# Antibody edits against a DUF3887 domain-containing protein

The target was a DUF3887 domain-containing protein from Actinomycetes.

Target sequence: MSRQAAFQRFGKPIDPRTGELMNTTPLSDGAELARSVIDDLVAGRWQLVSARFDPTMRKNLSDDALAAAWAQIAATSGAFESHGDPVVTRAADVTITNTPLSMEAGDYTARIAFRDDRTIAGLHILTEPTP

Starting antibody Fv, numbered sequentially along each chain: VH: EVQLVQSGAEVKKPGSSVKVSCKASGGSSSNYPISWVRQAPGQGLEWMGVILPDFGEPDYAQKFQGRVTITADESTSTAYMELSSLRSEDTAVYYCARRDDDDELSGLAYWGQGTLVTVSS VL: NFMLTQPHSVSESPGKTVTISCTRSSGFGVVLIPQWYQQRPGSAPTTVIYRGDERPSGVPDRFSGSIDSSSNSASLTISGLKTEDEADYYCQSDEDFSYRVVFGGGTKLTVL

This is the structural model for those sequences.
Amino acid sequence: MSRQAAFQRFGKPIDPRTGELMNTTPLSDGAELARSVIDDLVAGRWQLVSARFDPTMRKNLSDDALAAAWAQIAATSGAFESHGDPVVTRAADVTITNTPLSMEAGDYTARIAFRDDRTIAGLHILTEPTP
Amino acid sequence: EVQLVQSGAEVKKPGSSVKVSCKASGGSSSNYPISWVRQAPGQGLEWMGVILPDFGEPDYAQKFQGRVTITADESTSTAYMELSSLRSEDTAVYYCARRDDDDELSGLAYWGQGTLVTVSS
Amino acid sequence: NFMLTQPHSVSESPGKTVTISCTRSSGFGVVLIPQWYQQRPGSAPTTVIYRGDERPSGVPDRFSGSIDSSSNSASLTISGLKTEDEADYYCQSDEDFSYRVVFGGGTKLTVL
Repeated sequence: MSRQAAFQRFGKPIDPRTGELMNTTPLSDGAELARSVIDDLVAGRWQLVSARFDPTMRKNLSDDALAAAWAQIAATSGAFESHGDPVVTRAADVTITNTPLSMEAGDYTARIAFRDDRTIAGLHILTEPTP
Repeated sequence: EVQLVQSGAEVKKPGSSVKVSCKASGGSSSNYPISWVRQAPGQGLEWMGVILPDFGEPDYAQKFQGRVTITADESTSTAYMELSSLRSEDTAVYYCARRDDDDELSGLAYWGQGTLVTVSS
Repeated sequence: NFMLTQPHSVSESPGKTVTISCTRSSGFGVVLIPQWYQQRPGSAPTTVIYRGDERPSGVPDRFSGSIDSSSNSASLTISGLKTEDEADYYCQSDEDFSYRVVFGGGTKLTVL
């Protein structure tokens, strides 16, 4: 069943499985949240990143795993240089942010999903195609 | 509920190519990754690659780099996997598989029915 | 980059309990929290456990998952075995930060 299939009430869709109002717009501060997470990640502040995890993420991704995964990216592509502006969209019940990351020898996209309570539901660092 | 329907079985000669389609229905928009997995007779599952339709660029397993092309057509909700320079060891069932819309950590929640590709002379 | 190792086969009698292990070869501080798939002959895999210990709707509670972070491993346990449980079982995990998928080699369960 599609989570986009919603019954509208007072201009807001209703989740047909639960009968509750759906939030169909992305978080208004989604870009700020994404930048804050990326800033902590590139600075090695793993505890500040993981403090924002939802319970599922916290069960699945430790501070040590964050550090190891980032170290692997740095070993492959060199030091972090800059990030672009987050592109923010809504998908089902999360706000998806995609933010370009520029490393010395490679380009990536940081893809971060936020729940409506602003906890992190997903964190991925994806390779970008070379032009 | 998401359903993945794949194209039918194919018989191919060595050196040719095959293109398998995977049409999704019943889910939200196609923002989530679609993976391709194959299984040779009597063998285990082998991940081939993934595409994120909103990102447009695939990520391939190294074994298939250079021979596999994975694409997506958002207008038809269809993903494609093309494998070139076929050999007899490419005889396998090819699956598409997708994650759940609101739980990316649940792995490959939805699987197509599989497409048998037989490579013989 | 890592491998997931499973026993090639296990067997047990109806009504008994079987445990199938999944061990990650190496990894930097990552706890193995896998999905488990059941595959009957001629069919696509279906999920019986996700996120290490969760059951999808419709999967009986005699299927359970556990994680042993000290040994870099996880297990699928099937109690009260039925002949219908005879299938191949695969563990699966993602590479860190990516959508790249790693499968275990698979375990053939025979119910005698």

All structures and binding outcomes came from computed models of the complex, not from measurements.

## 1. Heavy Asp102Ser/light Asp53Ile

Heavy Asp102, in CDR-H3, sat near the like-charged target Asp93, while light Asp53, in CDR-L2, formed a salt bridge with target Lys59. Replacing both left predicted binding about the same, so the starting design remained the current lead.

In a shifted pose, heavy Ser102 rested against target Asp93 and made a backbone hydrogen bond with target Arg115, while light Ile53 found no lasting partner. Relief of a repulsion may have offset the loss of an attraction.

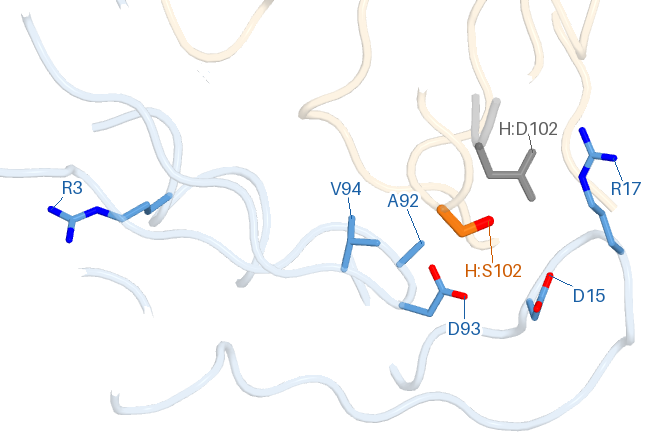
Heavy Asp102Ser, with the old side chain in gray, the new one in orange, and target residues including Ala92, Asp93 and Val94 in blue. These views use one predicted model apiece and draw its polar contacts as dashes; some don't hold up in repeat predictions, and the text doesn't count them.

## 2. Light Arg51His

Light Arg51, in CDR-L2, lay against target Thr56 and made a backbone hydrogen bond with target Lys59. The histidine variant was predicted to bind no differently and was set aside.

The pose shifted and the shorter side chain held no consistent contact, suggesting that the arginine's interactions were dispensable here.

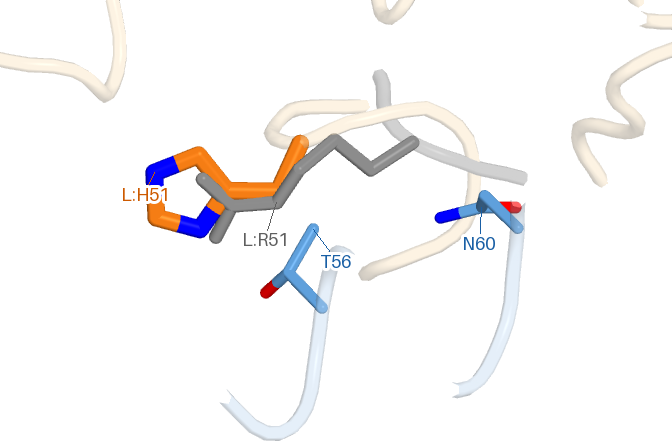
Light Arg51His beside target Thr56 and Asn60.

## 3. Light Phe97Glu

Light Phe97, in CDR-L3, nestled among target Leu66, Ala69, Ile73, Leu123 and Ile125, and its backbone hydrogen-bonded to that of Ile125. With glutamate there, the antibody was predicted to bind worse, and the edit was dropped.

No reliable pose emerged, so new contacts could not be read. A likely cause was the cost of stripping water from a charged group to place it among hydrophobic side chains.

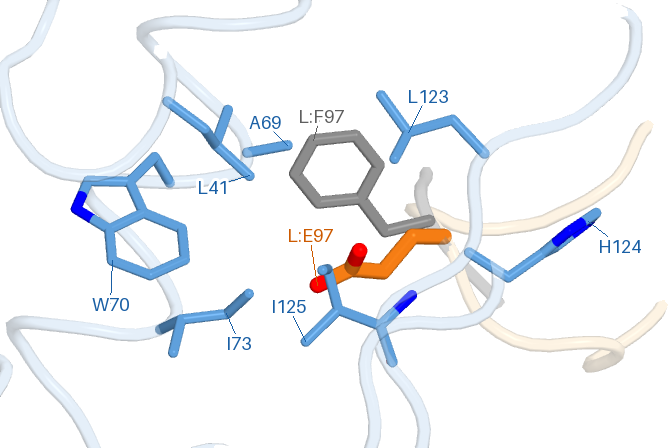
Light Phe97Glu laid onto the earlier pose, with target residues including Ala69, Ile73, Leu123 and Ile125.

## 4. Heavy Tyr32Val/light Gly29Ile

Heavy Tyr32, in CDR-H1, only grazed target Ala91 and Val94, and light Gly29, in CDR-L1, had no regular partner. Predicted binding hardly moved, and neither edit was kept.

Neither new side chain engaged the target, which probably explained why the swaps gained nothing. The pose shifted and light Tyr99 picked up a hydrogen bond to target Arg111, without net benefit.

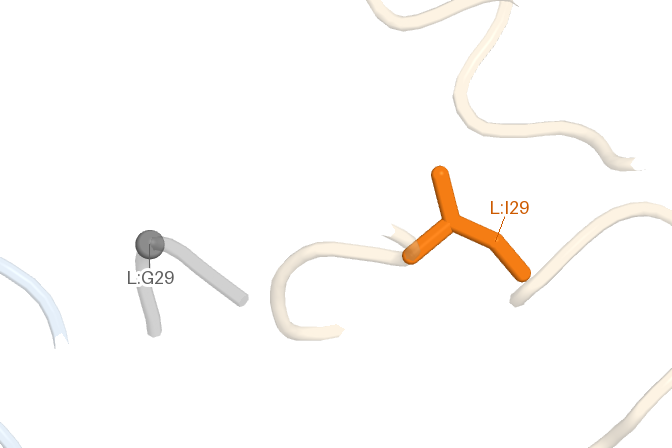
Light Gly29Ile, with the old antibody laid onto the new pose and no target residue near enough to draw.

## 5. Heavy Tyr32Val/Ala109Leu

Heavy Tyr32, at the fringe of target Ala91 and Val94, was replaced again, now alongside heavy Ala109, a CDR-H3 residue without stable target contact. This variant was predicted to bind about as well as the current lead, which stayed in place.

Both new residues remained unengaged. A shifted pose brought heavy Glu104 against target His124 and light Tyr99 against target Arg111, apparently to little effect.

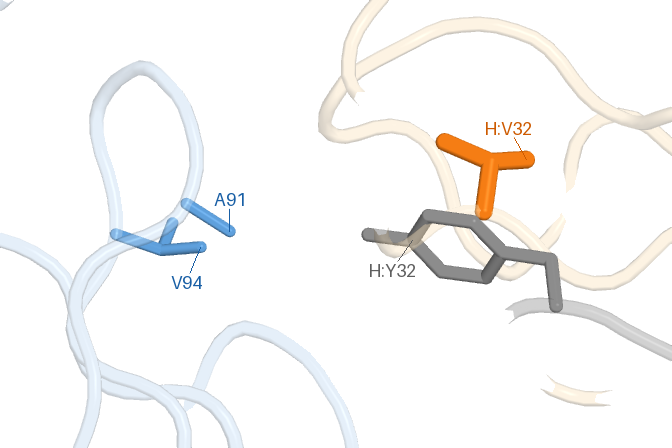
Heavy Tyr32Val near target Ala91 and Val94.

## 6. Heavy Gly26Thr

Heavy Gly26, in CDR-H1, made no sustained contact with the target. Threonine brought no appreciable change in predicted binding and was not retained.

It found no partner either, although the pose shifted and hydrogen bonds appeared elsewhere, to target Asn98, Arg111 and Arg115. Such bonds often just replace bonds to water, which may be why they added little.

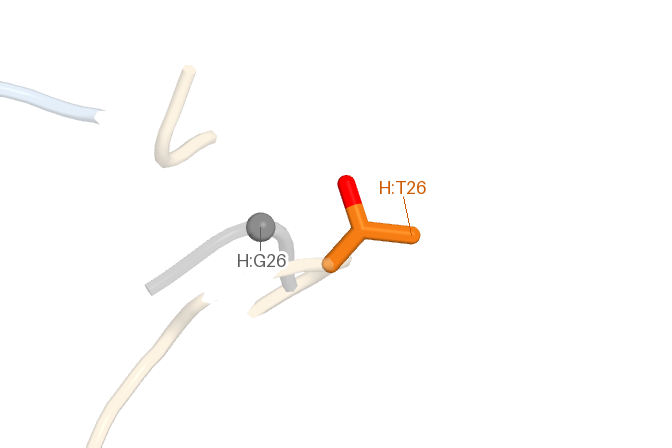
Heavy Gly26Thr, with the old antibody superimposed on the new pose and the target too distant to draw.

## 7. Heavy Leu52Ile/Asp54Ile/Glu57Thr

In heavy CDR-H2, Leu52 leaned on target Arg111, Asp54 formed a salt bridge with it, and Glu57 brushed target Pro129. The prediction for the triple edit was essentially a tie, leaving the current lead unchanged.

Those contacts disappeared, but in a shifted pose heavy Ile54 met target Phe7 and heavy Tyr32 met target Pro16. The new nonpolar packing may have compensated.

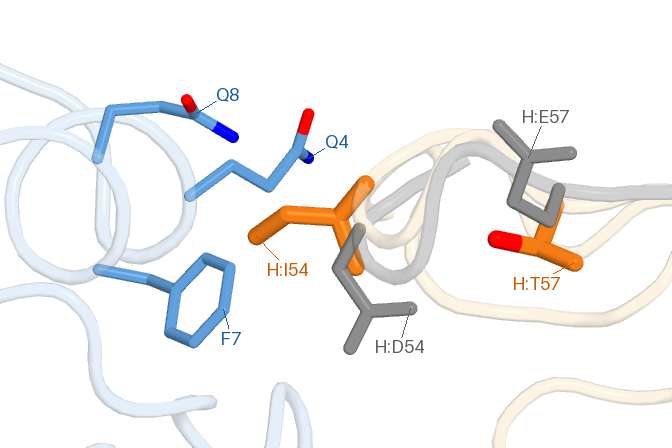
Heavy Asp54Ile/Glu57Thr with target Gln4, Phe7 and Gln8, the old antibody laid onto the new pose.

## 8. Light Phe97Leu

This edit exchanged the ring lying among target Leu66, Ala69, Ile73, Leu123 and Ile125 for a smaller, branched hydrocarbon. The variant was predicted to bind far better and became the current lead.

As the pose shifted, light Leu97 settled against target Leu61, Ala69 and Ile125, preserving the backbone hydrogen bond with Ile125. Taken with the glutamate result, this suggested that the patch favored a nonpolar side chain, and that fit mattered more than bulk.

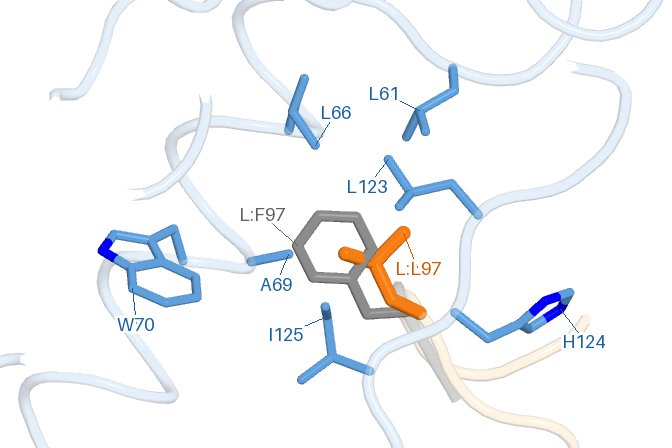
Light Phe97Leu among target residues including Leu61, Leu66, Ala69 and Ile125.

## 9. Heavy Asp54Val

Heavy Asp54 still formed its salt bridge with target Arg111 in the current lead. Predicted binding worsened with valine, so the aspartate stayed.

Heavy Val54 made no lasting contact, the pose shifted, and heavy Phe55 came away from target Thr109. Losing the charge pair with nothing in return, unlike in trial 7, was a plausible cause.

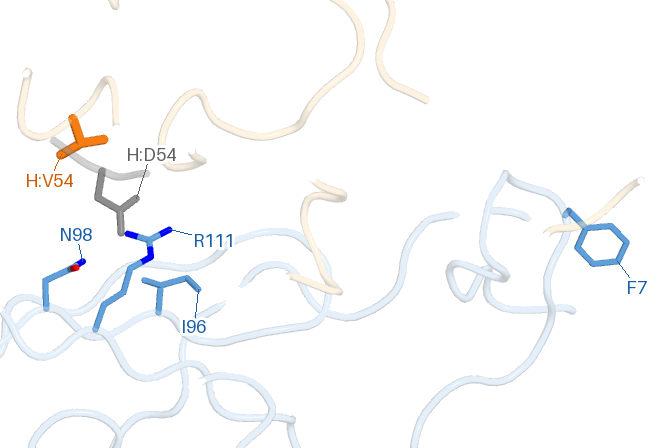
Heavy Asp54Val with target Phe7, Ile96, Asn98 and Arg111.

## 10. Heavy Glu57Phe/Glu104Phe

In the current lead, heavy Glu57 lay against target Pro129, and heavy Glu104, in CDR-H3, formed a salt bridge with target Arg111. With both phenylalanines, the antibody was predicted to bind better, and the pair was carried forward.

In the shifted pose, heavy Phe57 kept the proline contact, while heavy Phe104 covered target Val94, Ile96, Ala113 and Gly122. Aromatic rings suit both proline and nonpolar strand surfaces, so packing probably outweighed the lost salt bridge. Neither edit was tested alone.

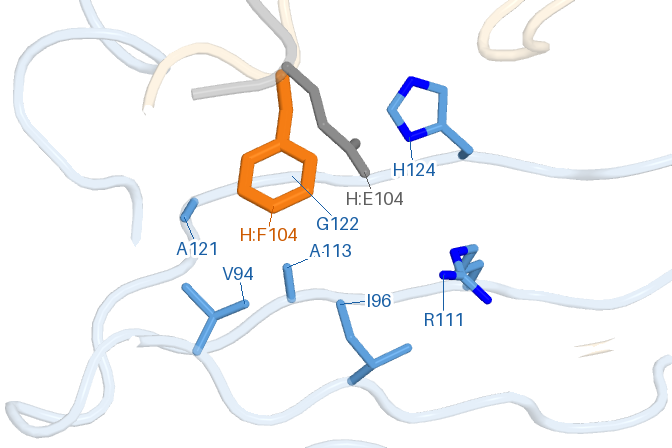
Heavy Glu104Phe with target residues including Val94, Ile96, Arg111, Ala113 and Gly122.

## 11. Heavy Asp54Ile

Heavy Asp54, still paired with target Arg111, was changed to isoleucine on its own. Binding was predicted to be much the same, and the edit was not adopted.

Heavy Ile54 had no stable partner, heavy Phe55 left target Thr109, and light Tyr99 lost its hydrogen bond to target His124. However, heavy Asn31 and light Tyr99 now hydrogen-bonded to target Arg111, and heavy Phe57 reached target Glu128. The salt bridge seemed replaceable when other contacts filled in.

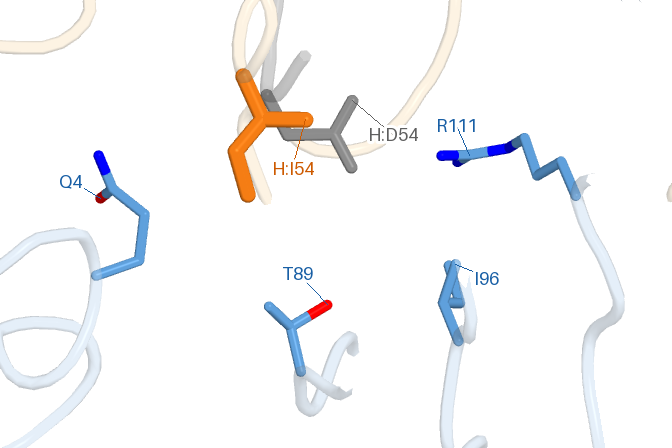
Heavy Asp54Ile with target Gln4, Thr89, Ile96 and Arg111.

## 12. Light Tyr99Phe

Light Tyr99, in CDR-L3, lay against target His124 and Leu126 and hydrogen-bonded to the histidine. Without its hydroxyl, the antibody was predicted to bind worse, so tyrosine was retained.

The complex adopted a different pose in which light Phe99 merely skimmed target Ala91. The hydroxyl may have helped hold the earlier arrangement.

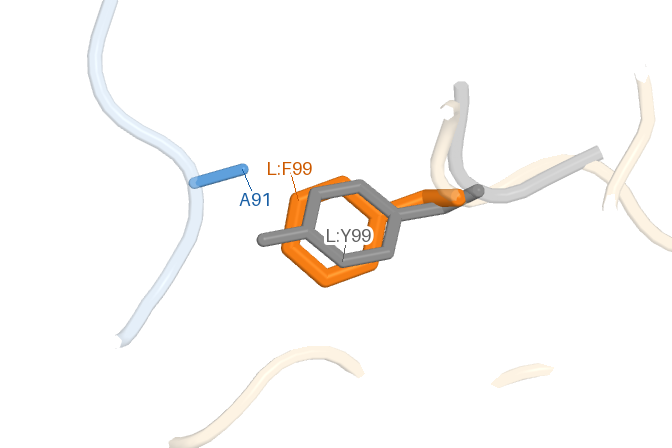
Light Tyr99Phe near target Ala91, with the old antibody laid onto the new pose.

## 13. Light Gly27Gln/Val30Met/Tyr99His

In light CDR-L1, Gly27 had no regular partner and Val30 just reached target Ala68, while light Tyr99 engaged target His124 and Leu126. Together the edits left predicted binding level with the current lead, and none was kept.

The pose was different, with light Gln27 and His99 unengaged and light Met30 against target Leu61, Ala69 and Leu123. Methionine on this hydrophobic patch may have made up for the tyrosine's lost contacts, though its effect was not isolated.

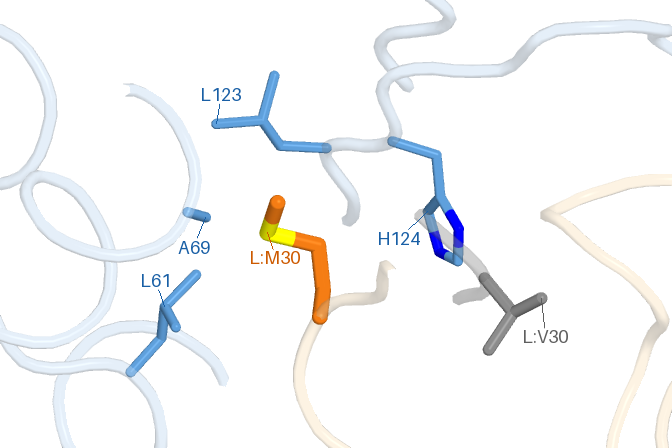
Light Val30Met with target Leu61, Ala69, Leu123 and His124, the old antibody superimposed on the new pose.

## 14. Heavy Ser28Tyr/heavy Leu52Tyr/light Phe28Leu

Heavy Ser28, in CDR-H1, grazed target Ala92, and heavy Leu52 touched target Arg111 and Leu126. Light Phe28, in CDR-L1, rested on target Gln72. The combination was predicted to bind better and became the current lead.

Heavy Tyr28 lay across target Ala91 and Ala92, heavy Tyr52 kept the contact with target Leu126, and light Leu28 had no consistent partner. Elsewhere, hydrogen bonds joined heavy Asp54 to target Asn98 and light Tyr99 to target Arg111, and heavy Phe57 reached target Glu128. Covering the small alanines with a ring may have helped, but no single edit could be credited.

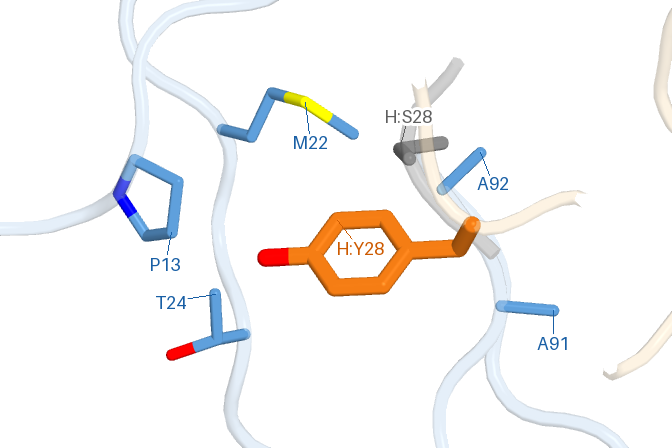
Heavy Ser28Tyr with target residues including Ala91 and Ala92, the old antibody laid onto the new pose.

## The resulting design and what the predictions favored

The trial 14 design ranked best overall and was predicted to bind far better than the start, with a confidently modelled interface. It carried heavy Ser28Tyr/Leu52Tyr/Glu57Phe/Glu104Phe and light Phe28Leu/Phe97Leu.

Final sequence: VH: EVQLVQSGAEVKKPGSSVKVSCKASGGYSSNYPISWVRQAPGQGLEWMGVIYPDFGFPDYAQKFQGRVTITADESTSTAYMELSSLRSEDTAVYYCARRDDDDFLSGLAYWGQGTLVTVSS VL: NFMLTQPHSVSESPGKTVTISCTRSSGLGVVLIPQWYQQRPGSAPTTVIYRGDERPSGVPDRFSGSIDSSSNSASLTISGLKTEDEADYYCQSDEDLSYRVVFGGGTKLTVL

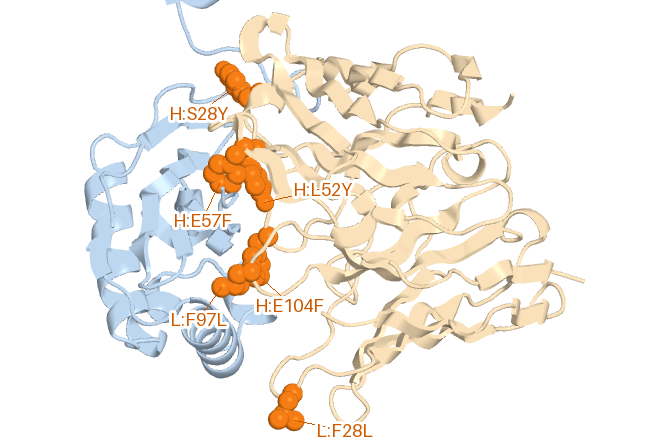
The whole final complex, with the target in pale blue, the antibody in pale orange, and side chains that differ from the start as orange spheres.

The predictions most clearly favored leucine at light 97, fitted against target Leu61, Ala69 and Ile125, and preferred tyrosine to phenylalanine at light 99, beside target His124 and Leu126. They also favored combinations that placed aromatic rings on the target's strands and loops: heavy 28 on Ala91 and Ala92, heavy 52 on Leu126, heavy 57 on Glu128 and Pro129, and heavy 104 on Ala121 and Gly122.

Acidic side chains complemented this packing in the final model, with heavy Asp54 paired to target Arg111, heavy Asp102 to target Arg115, and light Asp53 and Glu54 to target Lys59, though none was shown to be indispensable. Edits confined to residues with little target contact gained nothing. The changes to avoid, by these predictions, were a negative charge at light 97, removal of the light Tyr99 hydroxyl alone, and loss of the heavy Asp54 salt bridge without contacts to replace it.